# Side-chain swaps in a minibinder against Cas2

The target is the CRISPR-associated endoribonuclease Cas2 from Thermoactinomycetaceae.

Target sequence: MYVVGVYDINVKRVAKVKKIFQRYMFWMQNSTFEGSLTQAQLRELKNALKLVTNPKEDHIIFYIIRNEDVVKKEVIGDHHQDPSNIL

Starting binder: QLEALIRRAVRLLVNHPDEAEAAAEEFARRVGEKDRKKVESRFRKALKAKRSGASADEFLEDLVYFMYALRKAIKAAQ

A model of the two together, with the target as the first chain:
């Protein structure tokens, strides 16, 4: 499946988050990554990110295309926010 | 190489939308004739969203559709 990840992470945690994304995906610009992942790899990525983020302060949005030409969103964090870091 | 092209296209749409028409020719050279219309259509949709002041979420969703179409078309041309 094709995945784009956008994050807004507190500066004290952002370096760890970037390193975790880099294990699975390619950096685009700002806090945005893209890549092709299996379902198992996406689960691994999300679990690793949850271990190092604070859901009250940190937000991650995944835009996912599986086998259809349809984007689905999946979110880590307590608040829904528009992504600002690619823009 | 593929990731670099996608990254360049995204940076152009985000940072220099008024130069987008010239960039379409560069992307067209990377894709086969069969896929060119779909790639251009997705590029123009993302560009329209950016220029019309659409929400960041709407623009990013259109951008992801473009990135996916471009990625597939380039792989098919190889």
């Amino acid at each position: 499946m094709y995945v784009v990840g956008v994050y807004d992470i507190n500066v004290k945690r952002v370096a760890k988050v970037k390193k975790i994304f880099q294990r699975y995906m390619f950096w685009m610009q700002n806090s945005t990554f893209e890549g092709s992942l299996t379902q198992a790899q996406l689960r691994e990525l999300k679990n690793a990110l949850k271990l190092v983020t604070n859901p009250k302060e940190d937000h991650i949005i995944f835009y996912i295309i599986r086998n259809e030409d349809v984007v689905k969103k999946e979110v880590i964090g307590d608040h829904h926010q528009d992504p600002s870091n690619i823009l | 190489q593929l990731e670099a092209l996608i990254r360049r296209a995204v940076r152009l749409l985000v940072n220099h939308p008024d130069e987008a028409e010239a960039a379409a020719e560069e992307f067209a050279r990377r894709v086969g004739e069969k896929d060119r219309k779909k790639v251009e259509s997705r590029f123009r949709k993302a560009l329209k969203a950016k220029r019309s002041g659409a929400s960041a979420d709407e623009f990013l969703e259109d951008l992801v559709y473009f990135m996916y179409a471009l990625r597939k078309a380039i792989k098919a041309a190889q």

All structures here are modelled, and every statement about binding is a prediction drawn from them rather than a measurement.

## Round 1

Q: With the starting binder as the reference, what does Ile6Phe + Glu61Gln + Tyr65Arg do?

A: Predicted affinity is higher. On helix 1, Phe6 packs against the target's Glu34, where isoleucine only grazed Tyr2. On helix 4, Gln61 settles against target Tyr63, while Arg65 keeps tyrosine's packing on Val71 but loses its backbone hydrogen bond there. The binder's Lys38 and Arg42 gain salt bridges to the target's Glu68 and Asp69, so extra positive charge may suit this acidic loop. No single swap can take the credit, and all three enter the reference.

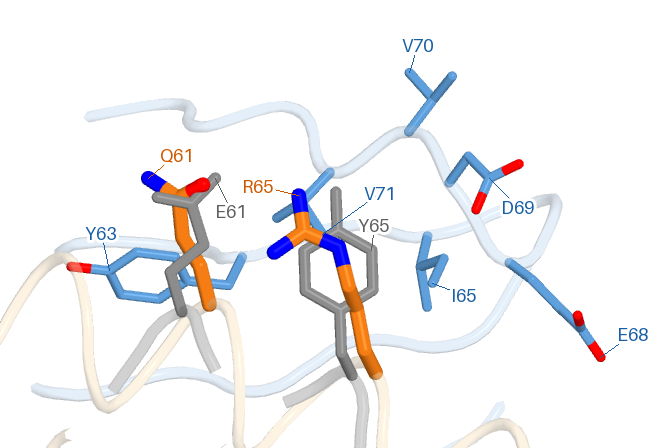
Tyr65Arg and Glu61Gln near target Tyr63, Asp69 and Val71, with old side chains gray, new ones orange and target residues blue. Here and below, any dashes link polar atoms that lie close in one sampled model; some don't hold up in repeat predictions, and the text doesn't count them.

## Round 2

Q: How does Ala69Arg, on helix 4, compare with the reference?

A: Computed binding goes down sharply, and the binder can no longer be placed reliably. Ala69 has no lasting contact with the target, so lost contacts cannot explain this. The swap is dropped.

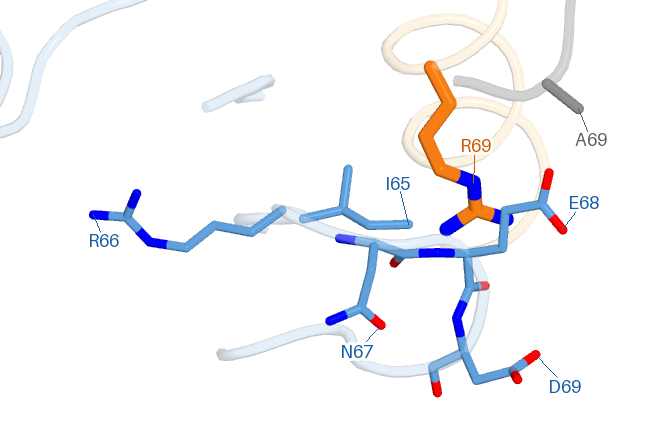
Ala69Arg laid onto the reference pose, near target Arg66, Asn67 and Glu68.

## Round 3

Q: What follows from Tyr68Arg, also on helix 4?

A: The variant is a far poorer predicted binder, with no trustworthy docking. The binder's Tyr68 lies against the target's Tyr2, Ile65 and the loop from Arg66 to Glu68, and hydrogen-bonds to the Arg66 backbone. A flexible, charged chain probably cannot replace that broad ring, so tyrosine stays.

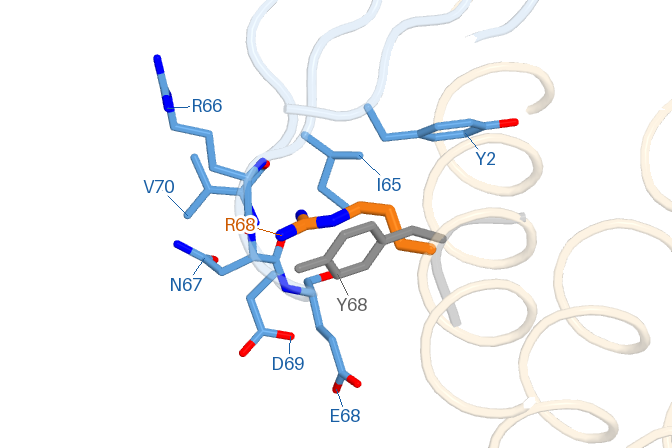
Tyr68Arg laid onto the reference pose, beside target Tyr2, Ile65 and Arg66.

## Round 4

Q: What is the effect of Arg42Gln + Ala56Tyr + Arg71Leu?

A: Together they are expected to hurt. Neutral Gln42, on helix 3, gives up the salt bridge to target Asp69. Leu71 still touches target Tyr2 but cannot make arginine's hydrogen bond to Ser36. Tyr56 adds hydrogen bonds to the target's Gln29 and Thr32, yet the binder's Leu60 loses Pro83. The lost polar links may outweigh the new ones, though the causes cannot be separated. None is kept.

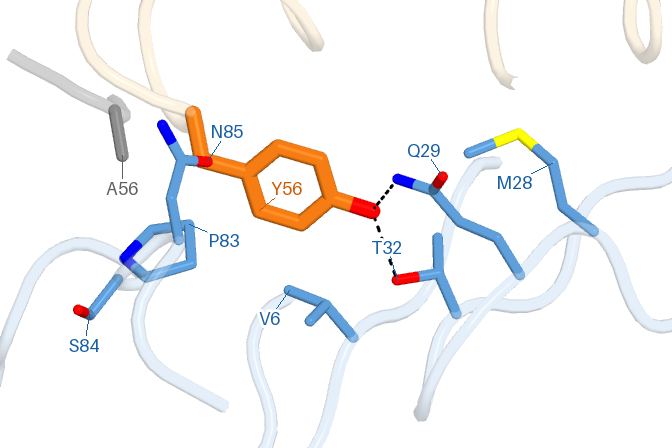
Ala56Tyr among target Gln29, Thr32 and Pro83.

## Round 5

Q: How does the binder fare with Val64Ser, in the middle of helix 4?

A: Predicted affinity is much lower, and the model finds no dependable pose. Val64 rests on the target's Val4 and Ile65, both hydrophobic strand residues. Small, polar serine would likely leave that patch poorly covered. Valine remains.

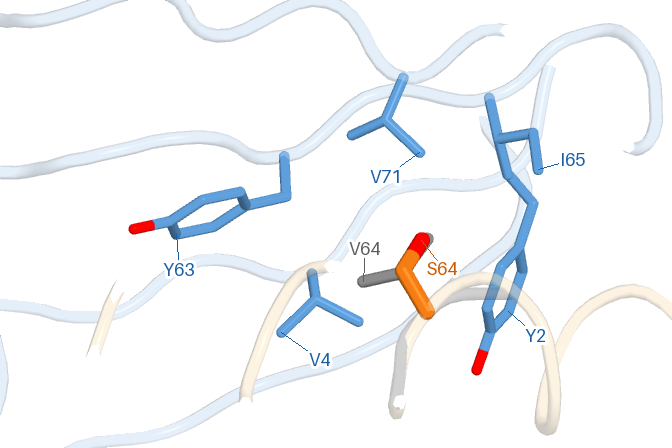
Val64Ser laid onto the reference pose, facing target Val4, Tyr63 and Ile65.

## Round 6

Q: What does Leu60Met do, one turn earlier on that helix?

A: It makes a better predicted binder. Met60 retains leucine's packing on the target's Tyr63, Pro83 and Leu87, though not on Val6. Meanwhile the binder's Phe6 gains packing on target Met28, and Arg11 hydrogen-bonds to that residue's backbone. Flexible, unbranched methionine may let the helices seat more comfortably. Met60 joins the reference.

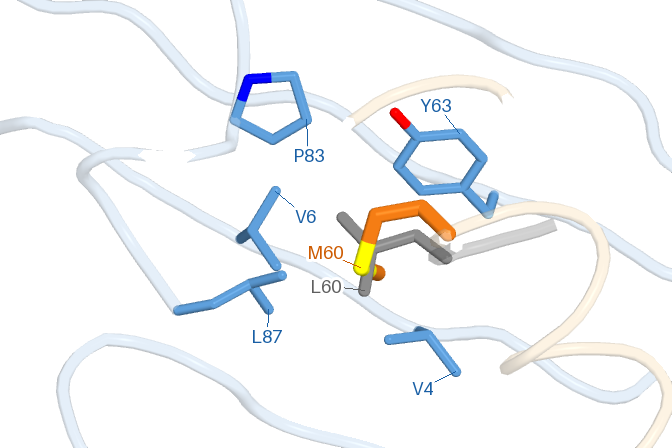
Leu60Met with target Val6, Tyr63, Pro83 and Leu87.

## Round 7

Q: What happens with Gln61Arg, next door?

A: Computed binding is about the same. Arginine packs on target Tyr63 as glutamine does and adds a hydrogen bond to the Val71 backbone. Either long polar side chain seems acceptable, and the extra bond brings no evident gain. The reference keeps Gln61.

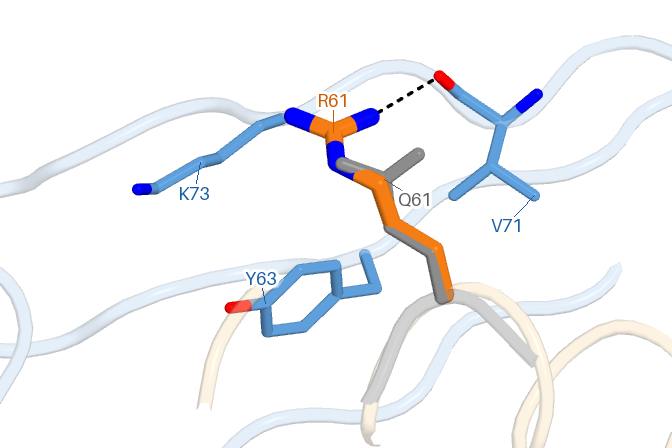
Gln61Arg near target Tyr63, Val71 and Lys73.

## Round 8

Q: How does Val64Trp compare?

A: This swap is expected to hurt badly. Tryptophan keeps the target's Ile65 and reaches Val71, but loses Val4 and Tyr63. The binder shifts, pulling its Phe6 off target Met28 and Glu34. Taken with serine, this suggests a site that needs a hydrophobic side chain of modest size. Val64 stays.

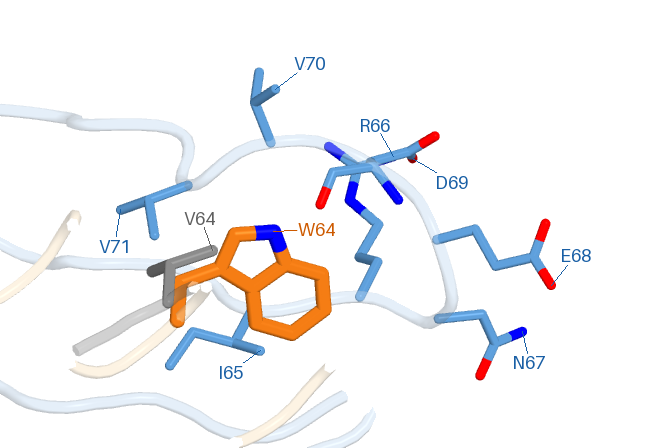
Val64Trp near target Ile65 and Val71, with the old binder laid onto the new pose.

## Round 9

Q: What comes of Val10Gln + Asn15Val + Met60Phe?

A: Computed binding falls steeply, leaving the binder's placement uncertain. In the reference, Val10 packs on target Met28, Asn15 hydrogen-bonds to Gln29, and Met60 fits against Tyr63, Pro83 and Leu87. The swaps respectively make a greasy contact polar, remove a hydrogen-bonding group and introduce a rigid ring. Any could be responsible, and all are discarded.

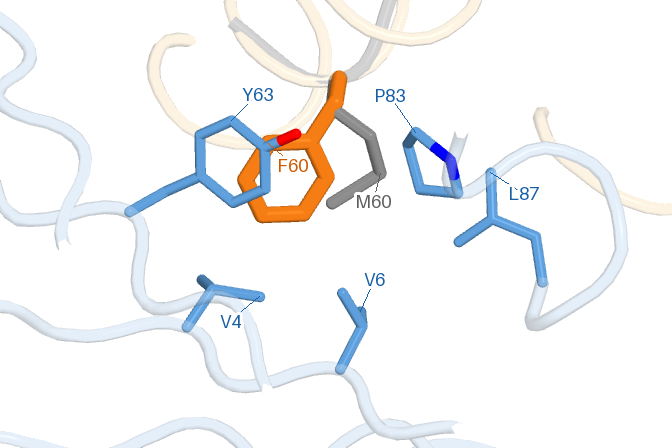
Met60Phe laid onto the reference pose, among target Tyr63, Pro83 and Leu87.

## Round 10

Q: What does Val14Ser, on helix 1, change?

A: Computed binding goes up. Valine only brushes the target's Gln29 and Leu87, whereas serine packs against Leu87. The binder's Ala56 and Met60 also gain contact with target Ile86, although Phe59 loses Leu87. A smaller side chain perhaps lets the target's C-terminal tail settle more snugly. Ser14 is carried forward.

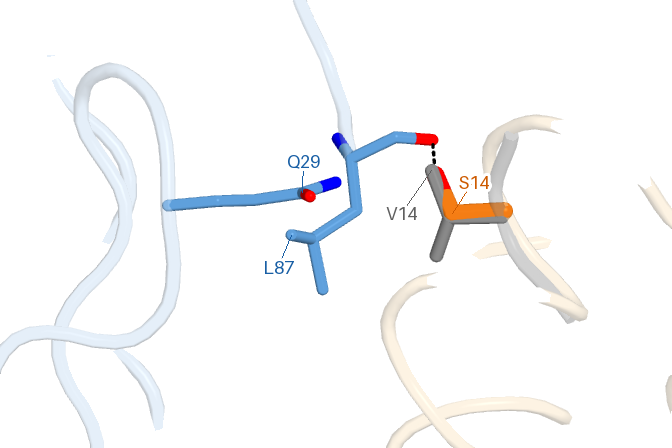
Val14Ser beside target Gln29 and Leu87.

## Round 11

Q: What is the result of Leu63Ala, on the binder's helix 4?

A: Predicted affinity is lower. Leucine packs on the target's Leu87, which alanine hardly reaches. The binder's Val10 and Phe59 pick up that contact, but Arg7 loses its salt bridge to target Glu34. Leucine's hydrophobic bulk appears useful here, and it is retained.

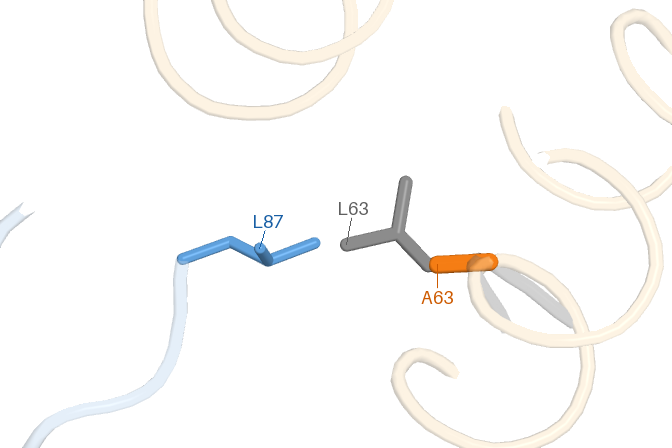
Leu63Ala opposite target Leu87.

## Round 12

Q: How does Arg7Met + Arg11Trp + Gln61Tyr perform?

A: The result is a much poorer predicted binder. Arg7 hydrogen-bonds to the target's Trp27 backbone and pairs with Glu34, while methionine merely packs on Met28. Trp11 keeps target Gln29 but loses arginine's packing and backbone hydrogen bond at Met28. Tyr61 touches target Tyr63 and Val71 just as glutamine does. The lost polar bonds on helix 1 are a plausible cause, though no swap is isolated. The reference is unchanged.

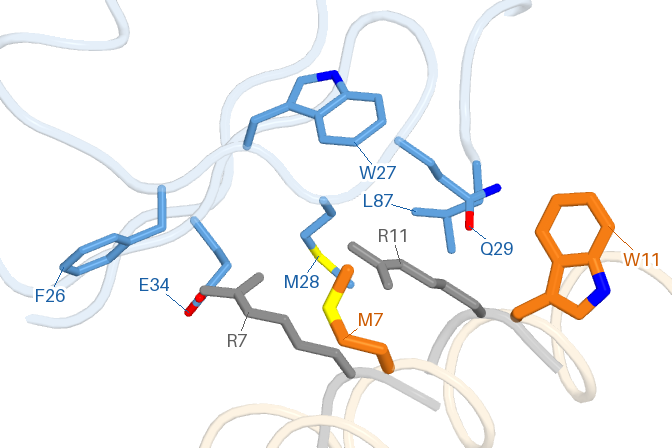
Arg7Met and Arg11Trp along target Trp27, Met28, Gln29 and Glu34.

## Round 13

Q: What does Arg11Asp do by itself?

A: Predicted affinity is far lower. Short, acidic aspartate loses target Met28 and scarcely meets Gln29, and the binder's Arg7 loses its salt bridge to Glu34. Position 11 probably needs both reach and a donor suitably placed for the Met28 backbone, which would also fit the tryptophan variant. Arg11 stays.

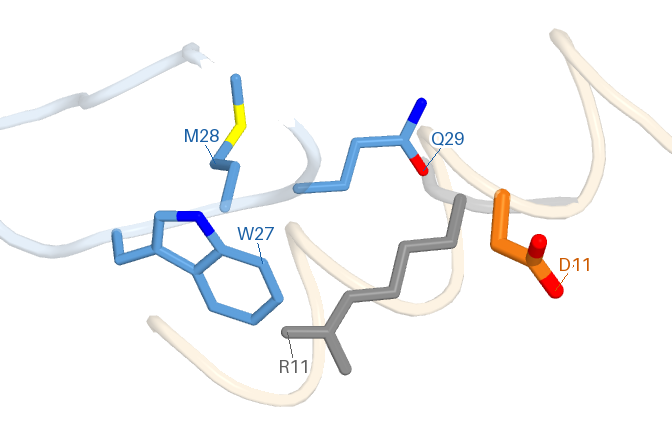
Arg11Asp near target Trp27, Met28 and Gln29.

## Round 14

Q: And what about Arg7Tyr?

A: The swap is expected to make little difference. Tyrosine gives up the salt bridge to target Glu34 and the bond to the Trp27 backbone, but it hydrogen-bonds to Glu34 and packs on both Glu34 and Met28. These contacts seem to compensate, so positive charge looks dispensable here. The reference keeps Arg7.

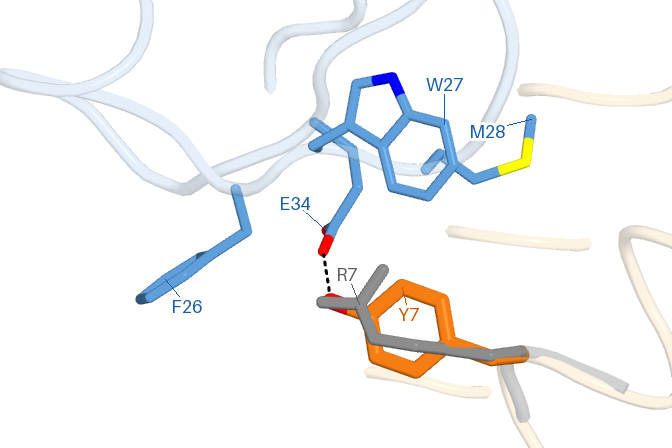
Arg7Tyr beside target Trp27, Met28 and Glu34.

## Round 15

Q: Where does Ala56Thr, on helix 4, leave the design?

A: Computed binding goes down. Threonine keeps alanine's packing on target Ile86 and adds packing and a backbone hydrogen bond with Asp82, while the binder's Arg11 loses Gln29. These contacts do not readily explain the decline, though a β-branched residue is generally less comfortable in a helix. Alanine is kept.

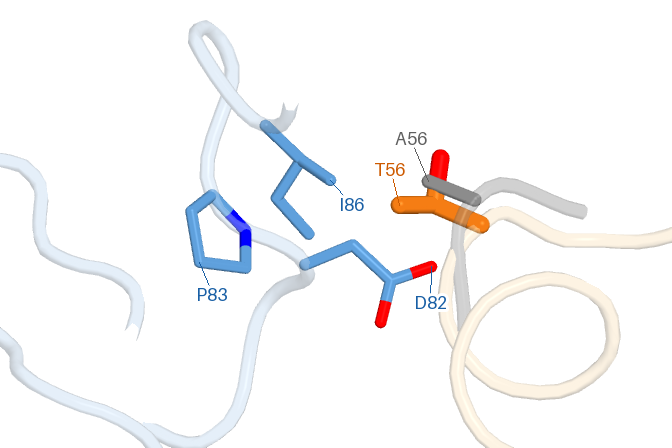
Ala56Thr next to target Asp82, Pro83 and Ile86.

## Round 16

Q: What is the effect of Ser14Tyr?

A: Tyrosine gives a poorer predicted binder. It touches the target's Gln29 as well as Leu87, but the binder's Arg11 loses its packing on Gln29 and Ala56 trades Ile86 for Ser84. Since serine also outperforms valine, this position seems to favor a small side chain. Ser14 remains.

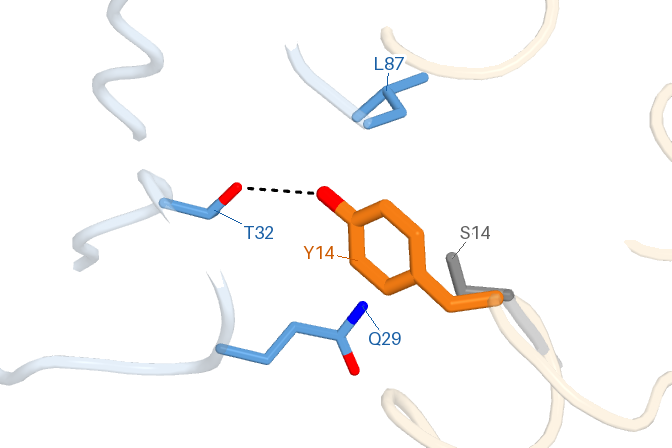
Ser14Tyr among target Gln29, Thr32 and Leu87.

## What this target wants

The best design is the reference from round 10, carrying Ile6Phe + Val14Ser + Leu60Met + Glu61Gln + Tyr65Arg. Its predicted affinity is far higher than the starting binder's, and its interface is modelled with confidence.

Final binder: QLEALFRRAVRLLSNHPDEAEAAAEEFARRVGEKDRKKVESRFRKALKAKRSGASADEFMQDLVRFMYALRKAIKAAQ

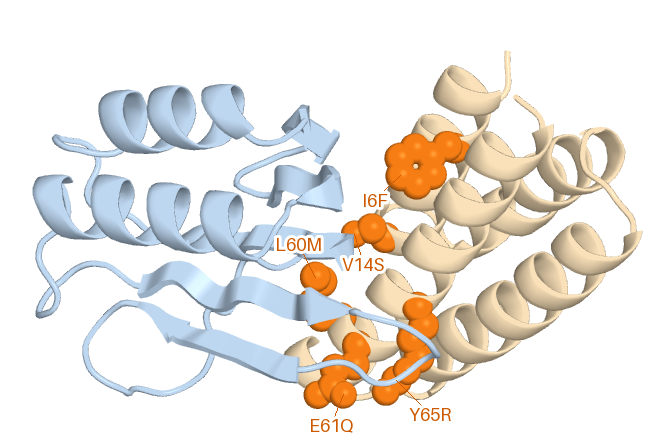
The final complex, with the target pale blue, the binder pale orange and side chains that differ from the start as orange spheres.

On helix 4, the predictions favor well-fitted hydrophobic side chains: flexible Met60 against the target's Tyr63 and Ile86, Leu63 against Leu87, compact Val64 on Val4, Tyr63 and Ile65, and aromatic Tyr68 on Tyr2 and Ile65.

On helix 1, they favor Arg11 reaching the target's Met28 backbone, with Phe6 and Val10 packed on Met28. Binder position 7 can engage target Glu34 through arginine or tyrosine, and position 61 accepts glutamine or arginine. Small residues do best at binder positions 14 and 56, beside the target's tail. The binder's Lys38 and Arg42 pair with target Asp69, and Arg71 with Glu34, though none is tested alone.

The predictions argue against serine or tryptophan at binder position 64, arginine at 68 or 69, aspartate at 11, alanine at 63 and extra bulk at 14 or 56. An added hydrogen bond does not by itself promise higher predicted affinity.